The target is the LexA repressor DNA-binding domain-containing protein of Mycobacterium virus Wildcat: MSAKSSVDMLSEARHTDILVFIEKYWASNGFAPSVRDITKGVGLNSPATTKHHLDKLKALGRITFTPGIARSVRVTL

The starting binder is a nanobody: QVQLVESGGGLVQPGGSLRLSCVDSRSILSRSIKNWYRQAPGKERELVAALYVVGVAEYADSVKGRFTISRDNAKNTVYLQMRDLKPEDTAVYYCNLDPLGTGRETPWGQGTQVTVSS

A model of the two together, with the target as the first chain:
Amino acid sequence: MSAKSSVDMLSEARHTDILVFIEKYWASNGFAPSVRDITKGVGLNSPATTKHHLDKLKALGRITFTPGIARSVRVTL
Amino acid sequence: QVQLVESGGGLVQPGGSLRLSCVDSRSILSRSIKNWYRQAPGKERELVAALYVVGVAEYADSVKGRFTISRDNAKNTVYLQMRDLKPEDTAVYYCNLDPLGTGRETPWGQGTQVTVSS
Repeated sequence: MSAKSSVDMLSEARHTDILVFIEKYWASNGFAPSVRDITKGVGLNSPATTKHHLDKLKALGRITFTPGIARSVRVTL
Repeated sequence: QVQLVESGGGLVQPGGSLRLSCVDSRSILSRSIKNWYRQAPGKERELVAALYVVGVAEYADSVKGRFTISRDNAKNTVYLQMRDLKPEDTAVYYCNLDPLGTGRETPWGQGTQVTVSS
């Protein structure tokens, strides 16, 4: 097990949930989920919290999206 | 045009192991959700394992801890490692891919028979 803190492990689990949700949604629907879709799908409290995680995931290179464009999120292939 | 060929099935005793292979001729594996299904006689096809593009795996409760899905992108192959096999695992096993952005799975192949009996 890595020497990561409890907060870091929770963030990684949350990020994994988001990534899996985006893949499942995209594969099933043929288009990307909205921020609200992700919020509901992974059980987050608000779209603002979801956006924070998406910004972090983009900075880590795990997703791409175009700011201000709905349904533009995609997992990095 | 997408062709998936399953192999590695056979007759095995309870408690035995098999590794199934699924070869993807169109090289779409790296951008697809990879799935293994199985179908026993008289039953509906059921999802056994899924491997997401991000590397997370999910399993049916009945096989969790015994089966492992994996991939080798260089060989365009998905694997299902089956351990501690039980008679109820007897079925035809199928792979398919669910490419991101299309909304539909690849067509079913012929499958590979797994028979677990003493």

The site centres on a target helix running from Thr16 to Asn29, with loop residues Gly30, Arg62 and Arg74 to Leu77 nearby. The binder's CDR2 lies against Thr16 to Lys24, CDR1 meets Glu23 and Lys24, and CDR3 reaches Glu23, Trp26 and Ala27. Numbering is sequential along each chain, not by an antibody scheme.

Every binding verdict here is computed from predicted structures, with nothing measured. Each round alters the template, the best design so far. Swapped residues are always the binder's, and the residues they touch are the target's.

## Round 1

Ile33 rests on Glu23 and Lys24, Gly101 grazes Trp26, Ala27 and Gly30, and Gly103 makes a backbone hydrogen bond with Ala27. Would predicted binding be better or worse after Ile33 to Asn, Gly101 to Ala and Gly103 to Ser?

Worse, apparently. No reliable pose emerges. Polar Asn may cover the target's side-chain stems less well than Ile, but no swap is isolated.

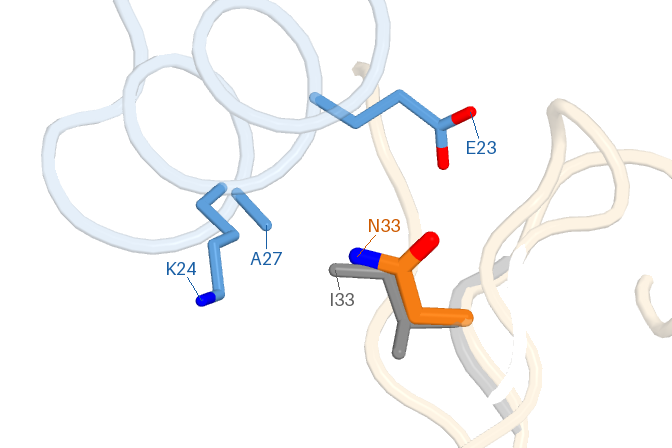
Ile33 to Asn, overlaid on the template's pose by Glu23, Lys24 and Ala27, with the old side chain gray, the new orange and target residues blue. Throughout, dashed lines are the polar contacts of just the one model drawn; only those that persist from model to model count as bonds in the text.

## Round 2

Arg31 brushes Leu77, Glu58 forms a salt bridge with Lys24, and Gly101 skims Trp26. Any predicted binding penalty from Arg31 to Tyr, Glu58 to Tyr and Gly101 to Met?

Yes, a large one. The binder's placement becomes uncertain. Removing Lys24's negative partner is one possible cause.

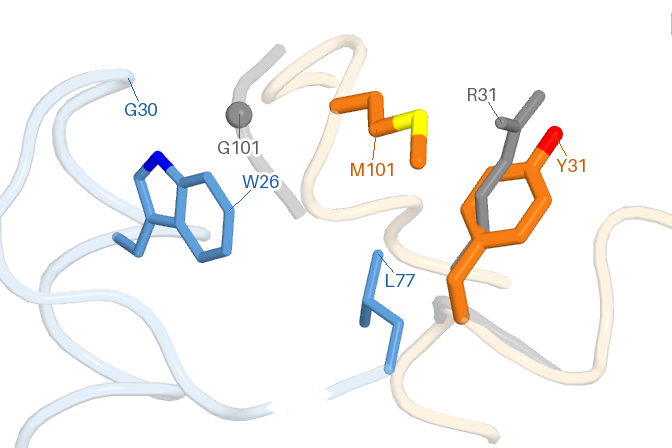
Gly101 to Met and Arg31 to Tyr, overlaid near Trp26, Gly30 and Leu77.

## Round 3

Gly103 bonds to Ala27 backbone to backbone. Does Gly103 to Asn improve or worsen modelled binding?

Neither; it looks neutral, and the template stays. Asn103 lies against Asn29 instead, perhaps trading one modest contact for another.

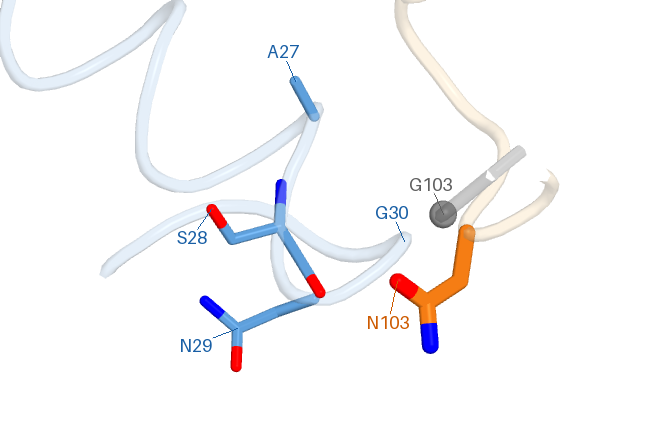
Gly103 to Asn beside Ala27, Ser28, Asn29 and Gly30.

## Round 4

Ile33 covers Glu23 and Lys24, Val53 touches Glu23 and bonds to it through its backbone, and Gly103 holds Ala27. Do Ile33 to Asn, Val53 to Arg and Gly103 to Ile make the binder stickier?

No, it is predicted to be less sticky, with no dependable pose. Asn33 recurs from round 1, making it a suspect, though an unproven one.

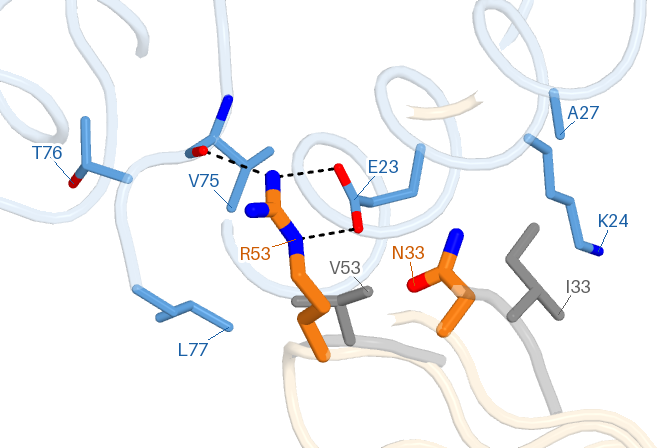
Val53 to Arg and Ile33 to Asn with Glu23, Lys24, Ala27 and Val75 to Leu77.

## Round 5

Ile33 and Glu58 both meet Lys24, while Val54 nestles against Leu19 and Glu23 and bonds to Glu23 through its backbone. Is the variant with Ile33 to Tyr, Val54 to Asn and Glu58 to Tyr a stronger binder?

No, it is predicted to be far weaker, and its pose is unresolved. Losing the salt bridge and putting a polar group beside greasy Leu19 could both hurt.

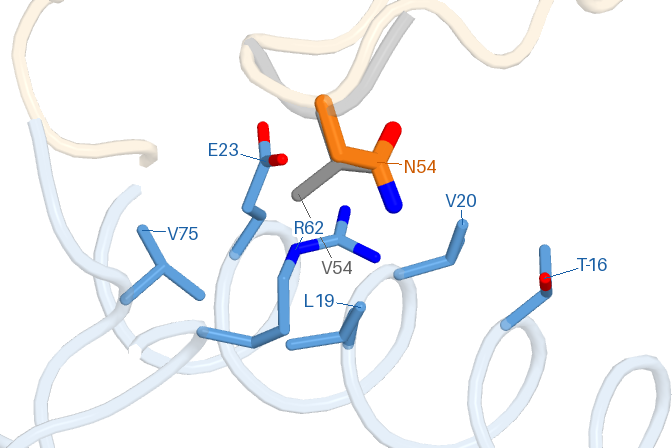
Val54 to Asn, overlaid near Thr16, Leu19, Val20 and Glu23.

## Round 6

Val56 sits on Thr16 and Val20. Would the binder be expected to bind better or worse after Val56 to Thr?

Neither, it should be similar, so Val stays. Thr keeps both contacts, probably because it shares Val's branched shape.

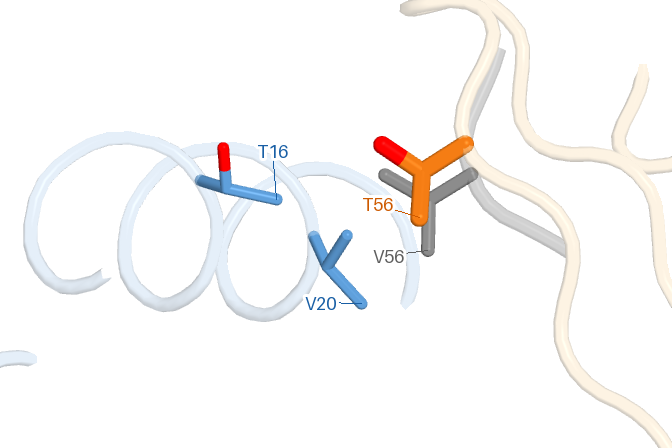
Val56 to Thr against Thr16 and Val20.

## Round 7

Arg31 just reaches Leu77, Ile33 leans on Glu23 and Lys24, and Val56 covers Thr16 and Val20. Any predicted penalty from Arg31 to Lys, Ile33 to Pro and Val56 to Thr?

Yes, a penalty, and no trustworthy pose. Thr56 was neutral alone, so suspicion falls on the others, especially Pro, which restricts the backbone.

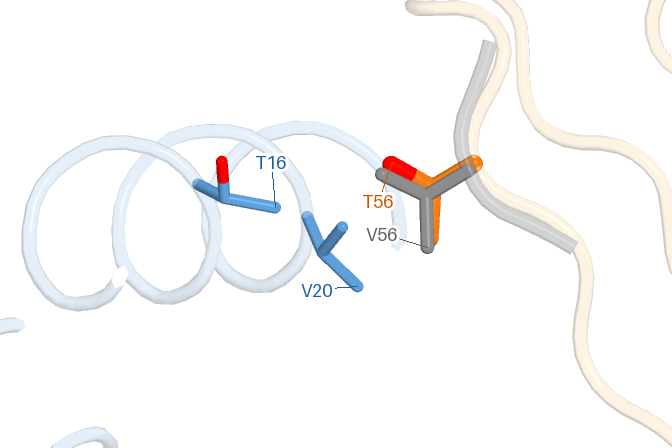
Val56 to Thr, overlaid by Thr16 and Val20.

## Round 8

Ile33 contacts Glu23 and Lys24, Asp98 grazes Ala27, and Leu100 lies across Glu23, Trp26 and Ala27. Do Ile33 to Phe, Asp98 to Phe and Leu100 to Ser improve or worsen predicted binding?

They worsen it, leaving the pose in doubt. Ser offers little of Leu's nonpolar surface, and Phe33 may crowd the helix.

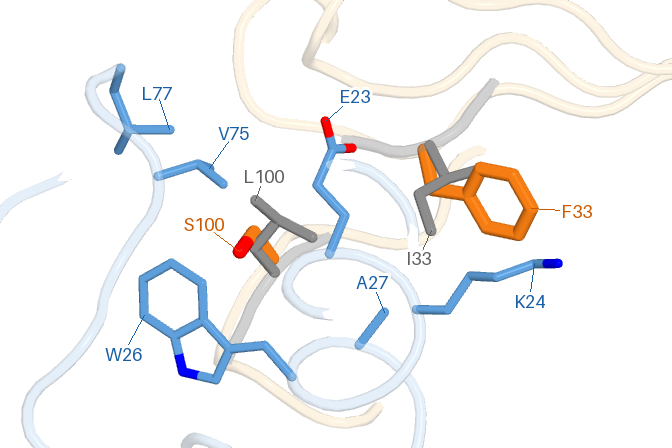
Leu100 to Ser and Ile33 to Phe, overlaid near Glu23, Lys24, Trp26 and Ala27.

## Round 9

Glu58 pairs with Lys24, Pro99 brushes Ala27, and Gly101 skims Trp26, Ala27 and Gly30. Do Glu58 to Asp, Pro99 to Lys and Gly101 to His make the binder stickier?

Yes, stickier in the prediction, and this becomes the template. His101 settles against Trp26, Arg74, Val75 and Leu77. Asp58 only grazes Lys24, Lys99 only grazes Trp26, and Gly103 loses its bond to Ala27. A ring filling space that Gly left empty is the likeliest gain, though the swaps come together.

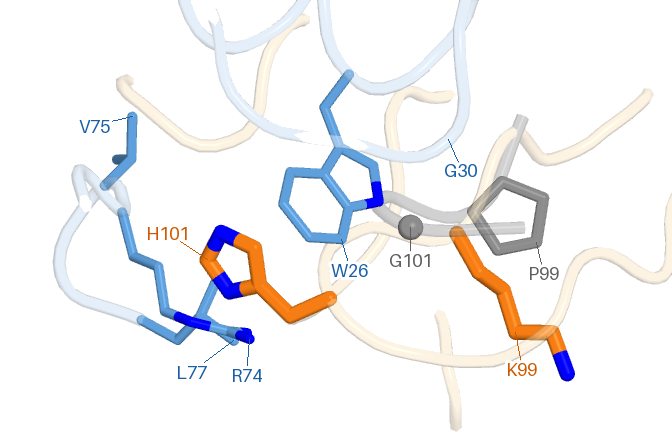
Gly101 to His and Pro99 to Lys with Trp26, Gly30, Arg74, Val75 and Leu77.

## Round 10

Val53 touches Glu23 and bonds to it through its backbone. Is the Val53 to Tyr variant a stronger binder?

No, it is modelled as much weaker. With no credible pose, contacts cannot say why Tyr fares badly on this template.

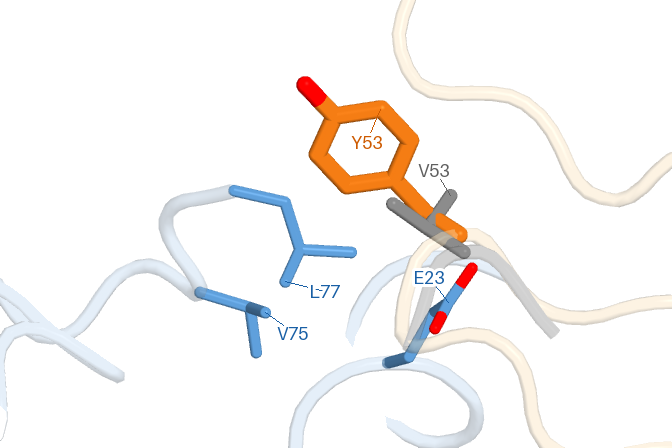
Val53 to Tyr near Glu23, Val75 and Leu77.

## Round 11

Val53 still sits against acidic Glu23. Would predicted binding be better or worse after Val53 to Arg?

Far worse, and the pose is again unsettled. An opposite charge nearby evidently does not guarantee a useful salt bridge.

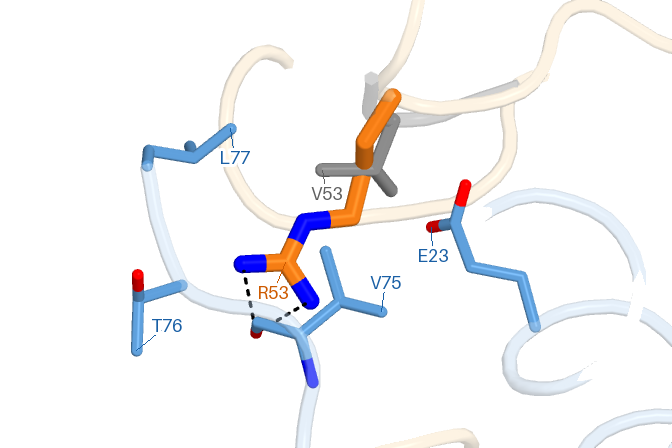
Val53 to Arg near Glu23, Val75, Thr76 and Leu77.

## Round 12

Gly103 now has no steady contact. Any predicted penalty from Gly103 to Thr?

None; it's a bonus, and the template takes it. Thr103 rests on Gly30, while binder Thr102 gains a backbone hydrogen bond to Trp26 and Val53 reaches Leu77. Replacing flexible Gly with a branched residue may steady CDR3.

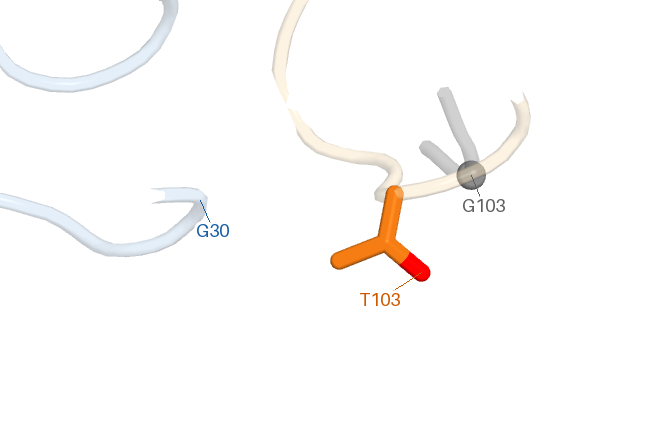
Gly103 to Thr beside Gly30.

## Round 13

Val53 contacts Glu23 and Leu77, Asp58 forms a salt bridge with Lys24 in this template, and Asp98 rests on Ala27. Do Val53 to Ala, Asp58 to Ile and Asp98 to Gln improve or worsen modelled binding?

They worsen it sharply. Ile58 loses steady contact, Ala53 keeps the backbone bond and Leu77 but stops packing against Glu23, and Gln98 stays on Ala27. Binder Leu100 also leaves Trp26, and His101 leaves Leu77. The lost charge pair and thinner packing probably both count.

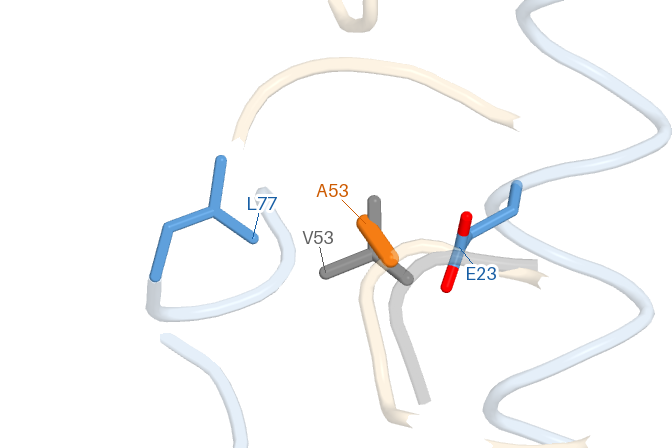
Val53 to Ala with Glu23 and Leu77.

## Round 14

Arg31 and Val53 both lie on Leu77, Val53 also holds Glu23, and Thr102's backbone bonds to Trp26. Do Arg31 to Ser, Val53 to Asn and Thr102 to Ile make the binder stickier?

No, far less sticky by prediction, with no convincing pose. Two short polar side chains may leave Leu77 poorly covered.

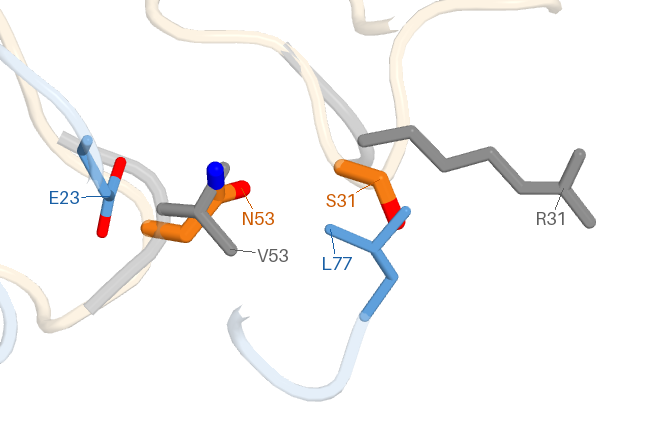
Val53 to Asn and Arg31 to Ser, overlaid near Glu23 and Leu77.

## Round 15

Tyr52 lies across Val20, Glu23 and Lys24, Val53 meets Glu23 and Leu77, and Asp98 touches Ala27. Is the variant with Tyr52 to Phe, Val53 to Tyr and Asp98 to Gln a stronger binder?

Yes, it is predicted to be far stronger, and becomes the template. Phe52 keeps the same partners, Tyr53 retains the backbone bond and covers Val75 and Leu77, and Gln98 adds a hydrogen bond to Ala27's backbone. His101 gains Val75, while Leu100 loses Trp26 and Leu77, and Thr102 loses its bond.

Better coverage of the nonpolar loop residues plausibly helps. Yet Tyr53 fared badly in round 10, so its value seems to depend on Phe52, Gln98 or Thr103.

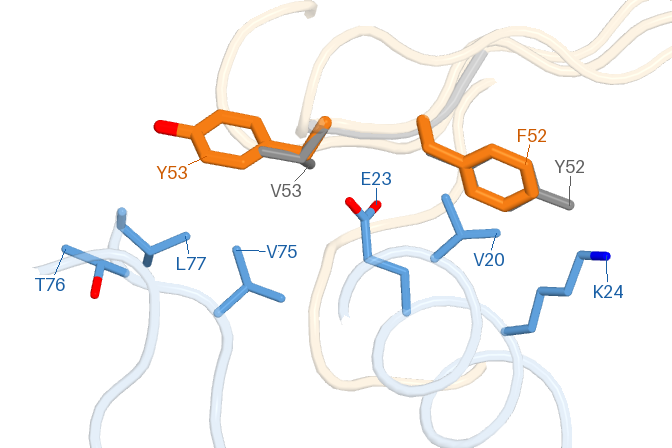
Tyr52 to Phe and Val53 to Tyr with Val20, Glu23, Lys24 and Val75 to Leu77.

## Round 16

Arg31 leans on Leu77, while Leu29 and Lys99 have no steady contact. Would predicted binding be better or worse after Leu29 to Phe, Arg31 to Gly and Lys99 to Pro?

Worse. Phe29 finds no partner, Gly31 merely brushes Leu77, and Pro99 grazes Trp26. Gln98 stops packing against Ala27, although Thr102 regains its bond to Trp26 and Thr103 returns to Gly30. Losing Arg's long stem over Leu77 may contribute.

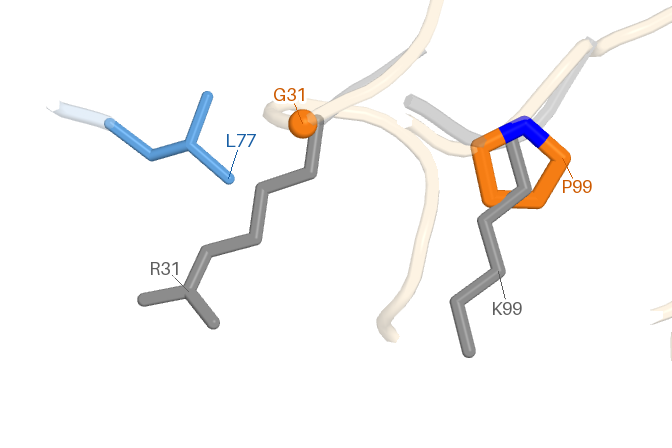
Arg31 to Gly and Lys99 to Pro with Leu77.

## Round 17

Phe52 spans Val20, Glu23 and Lys24, Thr102 skims Trp26 and Ala27, and Thr103 skims Trp26 through Gly30. Any predicted penalty from Phe52 to Pro, Thr102 to Val and Thr103 to Glu?

Yes, a heavy one, and no pose can be trusted. Pro removes a central ring and may distort CDR2, though the other swaps could share the blame.

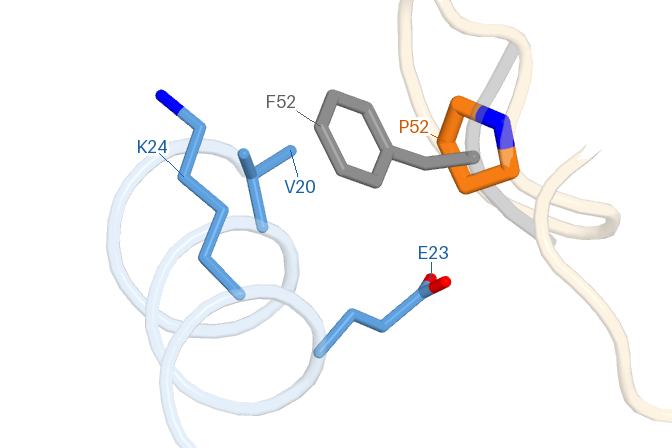
Phe52 to Pro, overlaid by Val20, Glu23 and Lys24.

## What the target favors

The best design is the round 15 template, predicted to bind far better than the start and in a confident pose: QVQLVESGGGLVQPGGSLRLSCVDSRSILSRSIKNWYRQAPGKERELVAALFYVGVADYADSVKGRFTISRDNAKNTVYLQMRDLKPEDTAVYYCNLQKLHTTRETPWGQGTQVTVSS

It carries Phe52, Tyr53, Asp58, Gln98, Lys99, His101 and Thr103.

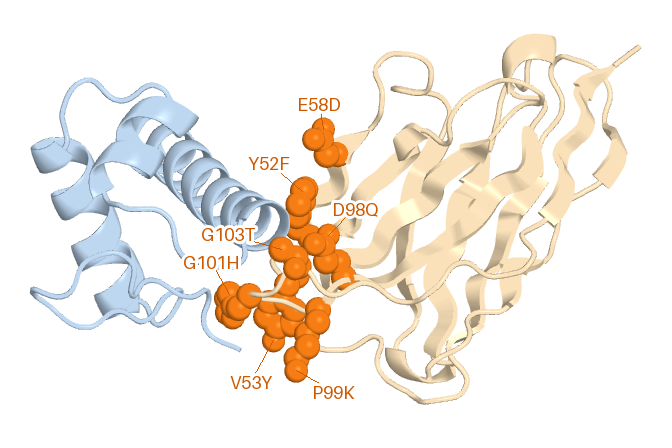
The final complex, with the target pale blue, the binder pale orange and changed side chains as orange spheres.

Along the target helix, the predictions favor nonpolar cover from binder Ile33, Val54, Leu100 and an aromatic at 52, with Val or Thr at 56. The backbones of binder residues 53 and 54 bond to target Glu23, an acid at 58 pairs with target Lys24, and Gln98 bonds to target Ala27.

At the target's loop, they favor binder His101, which packs among Trp26, Arg74, Val75 and Leu77 and hydrogen-bonds to Arg74 and Val75's backbone. Binder Arg31 and Tyr53 also cover Leu77, and Thr is preferred to Gly at 103.

They disfavor Arg at binder position 53, and Tyr there without its accompanying swaps. Variants that replace Ile33, remove the acid at 58, shorten Arg31 or Leu100, or put Pro at 52 also fare worse, though each of those changes appears only in combination.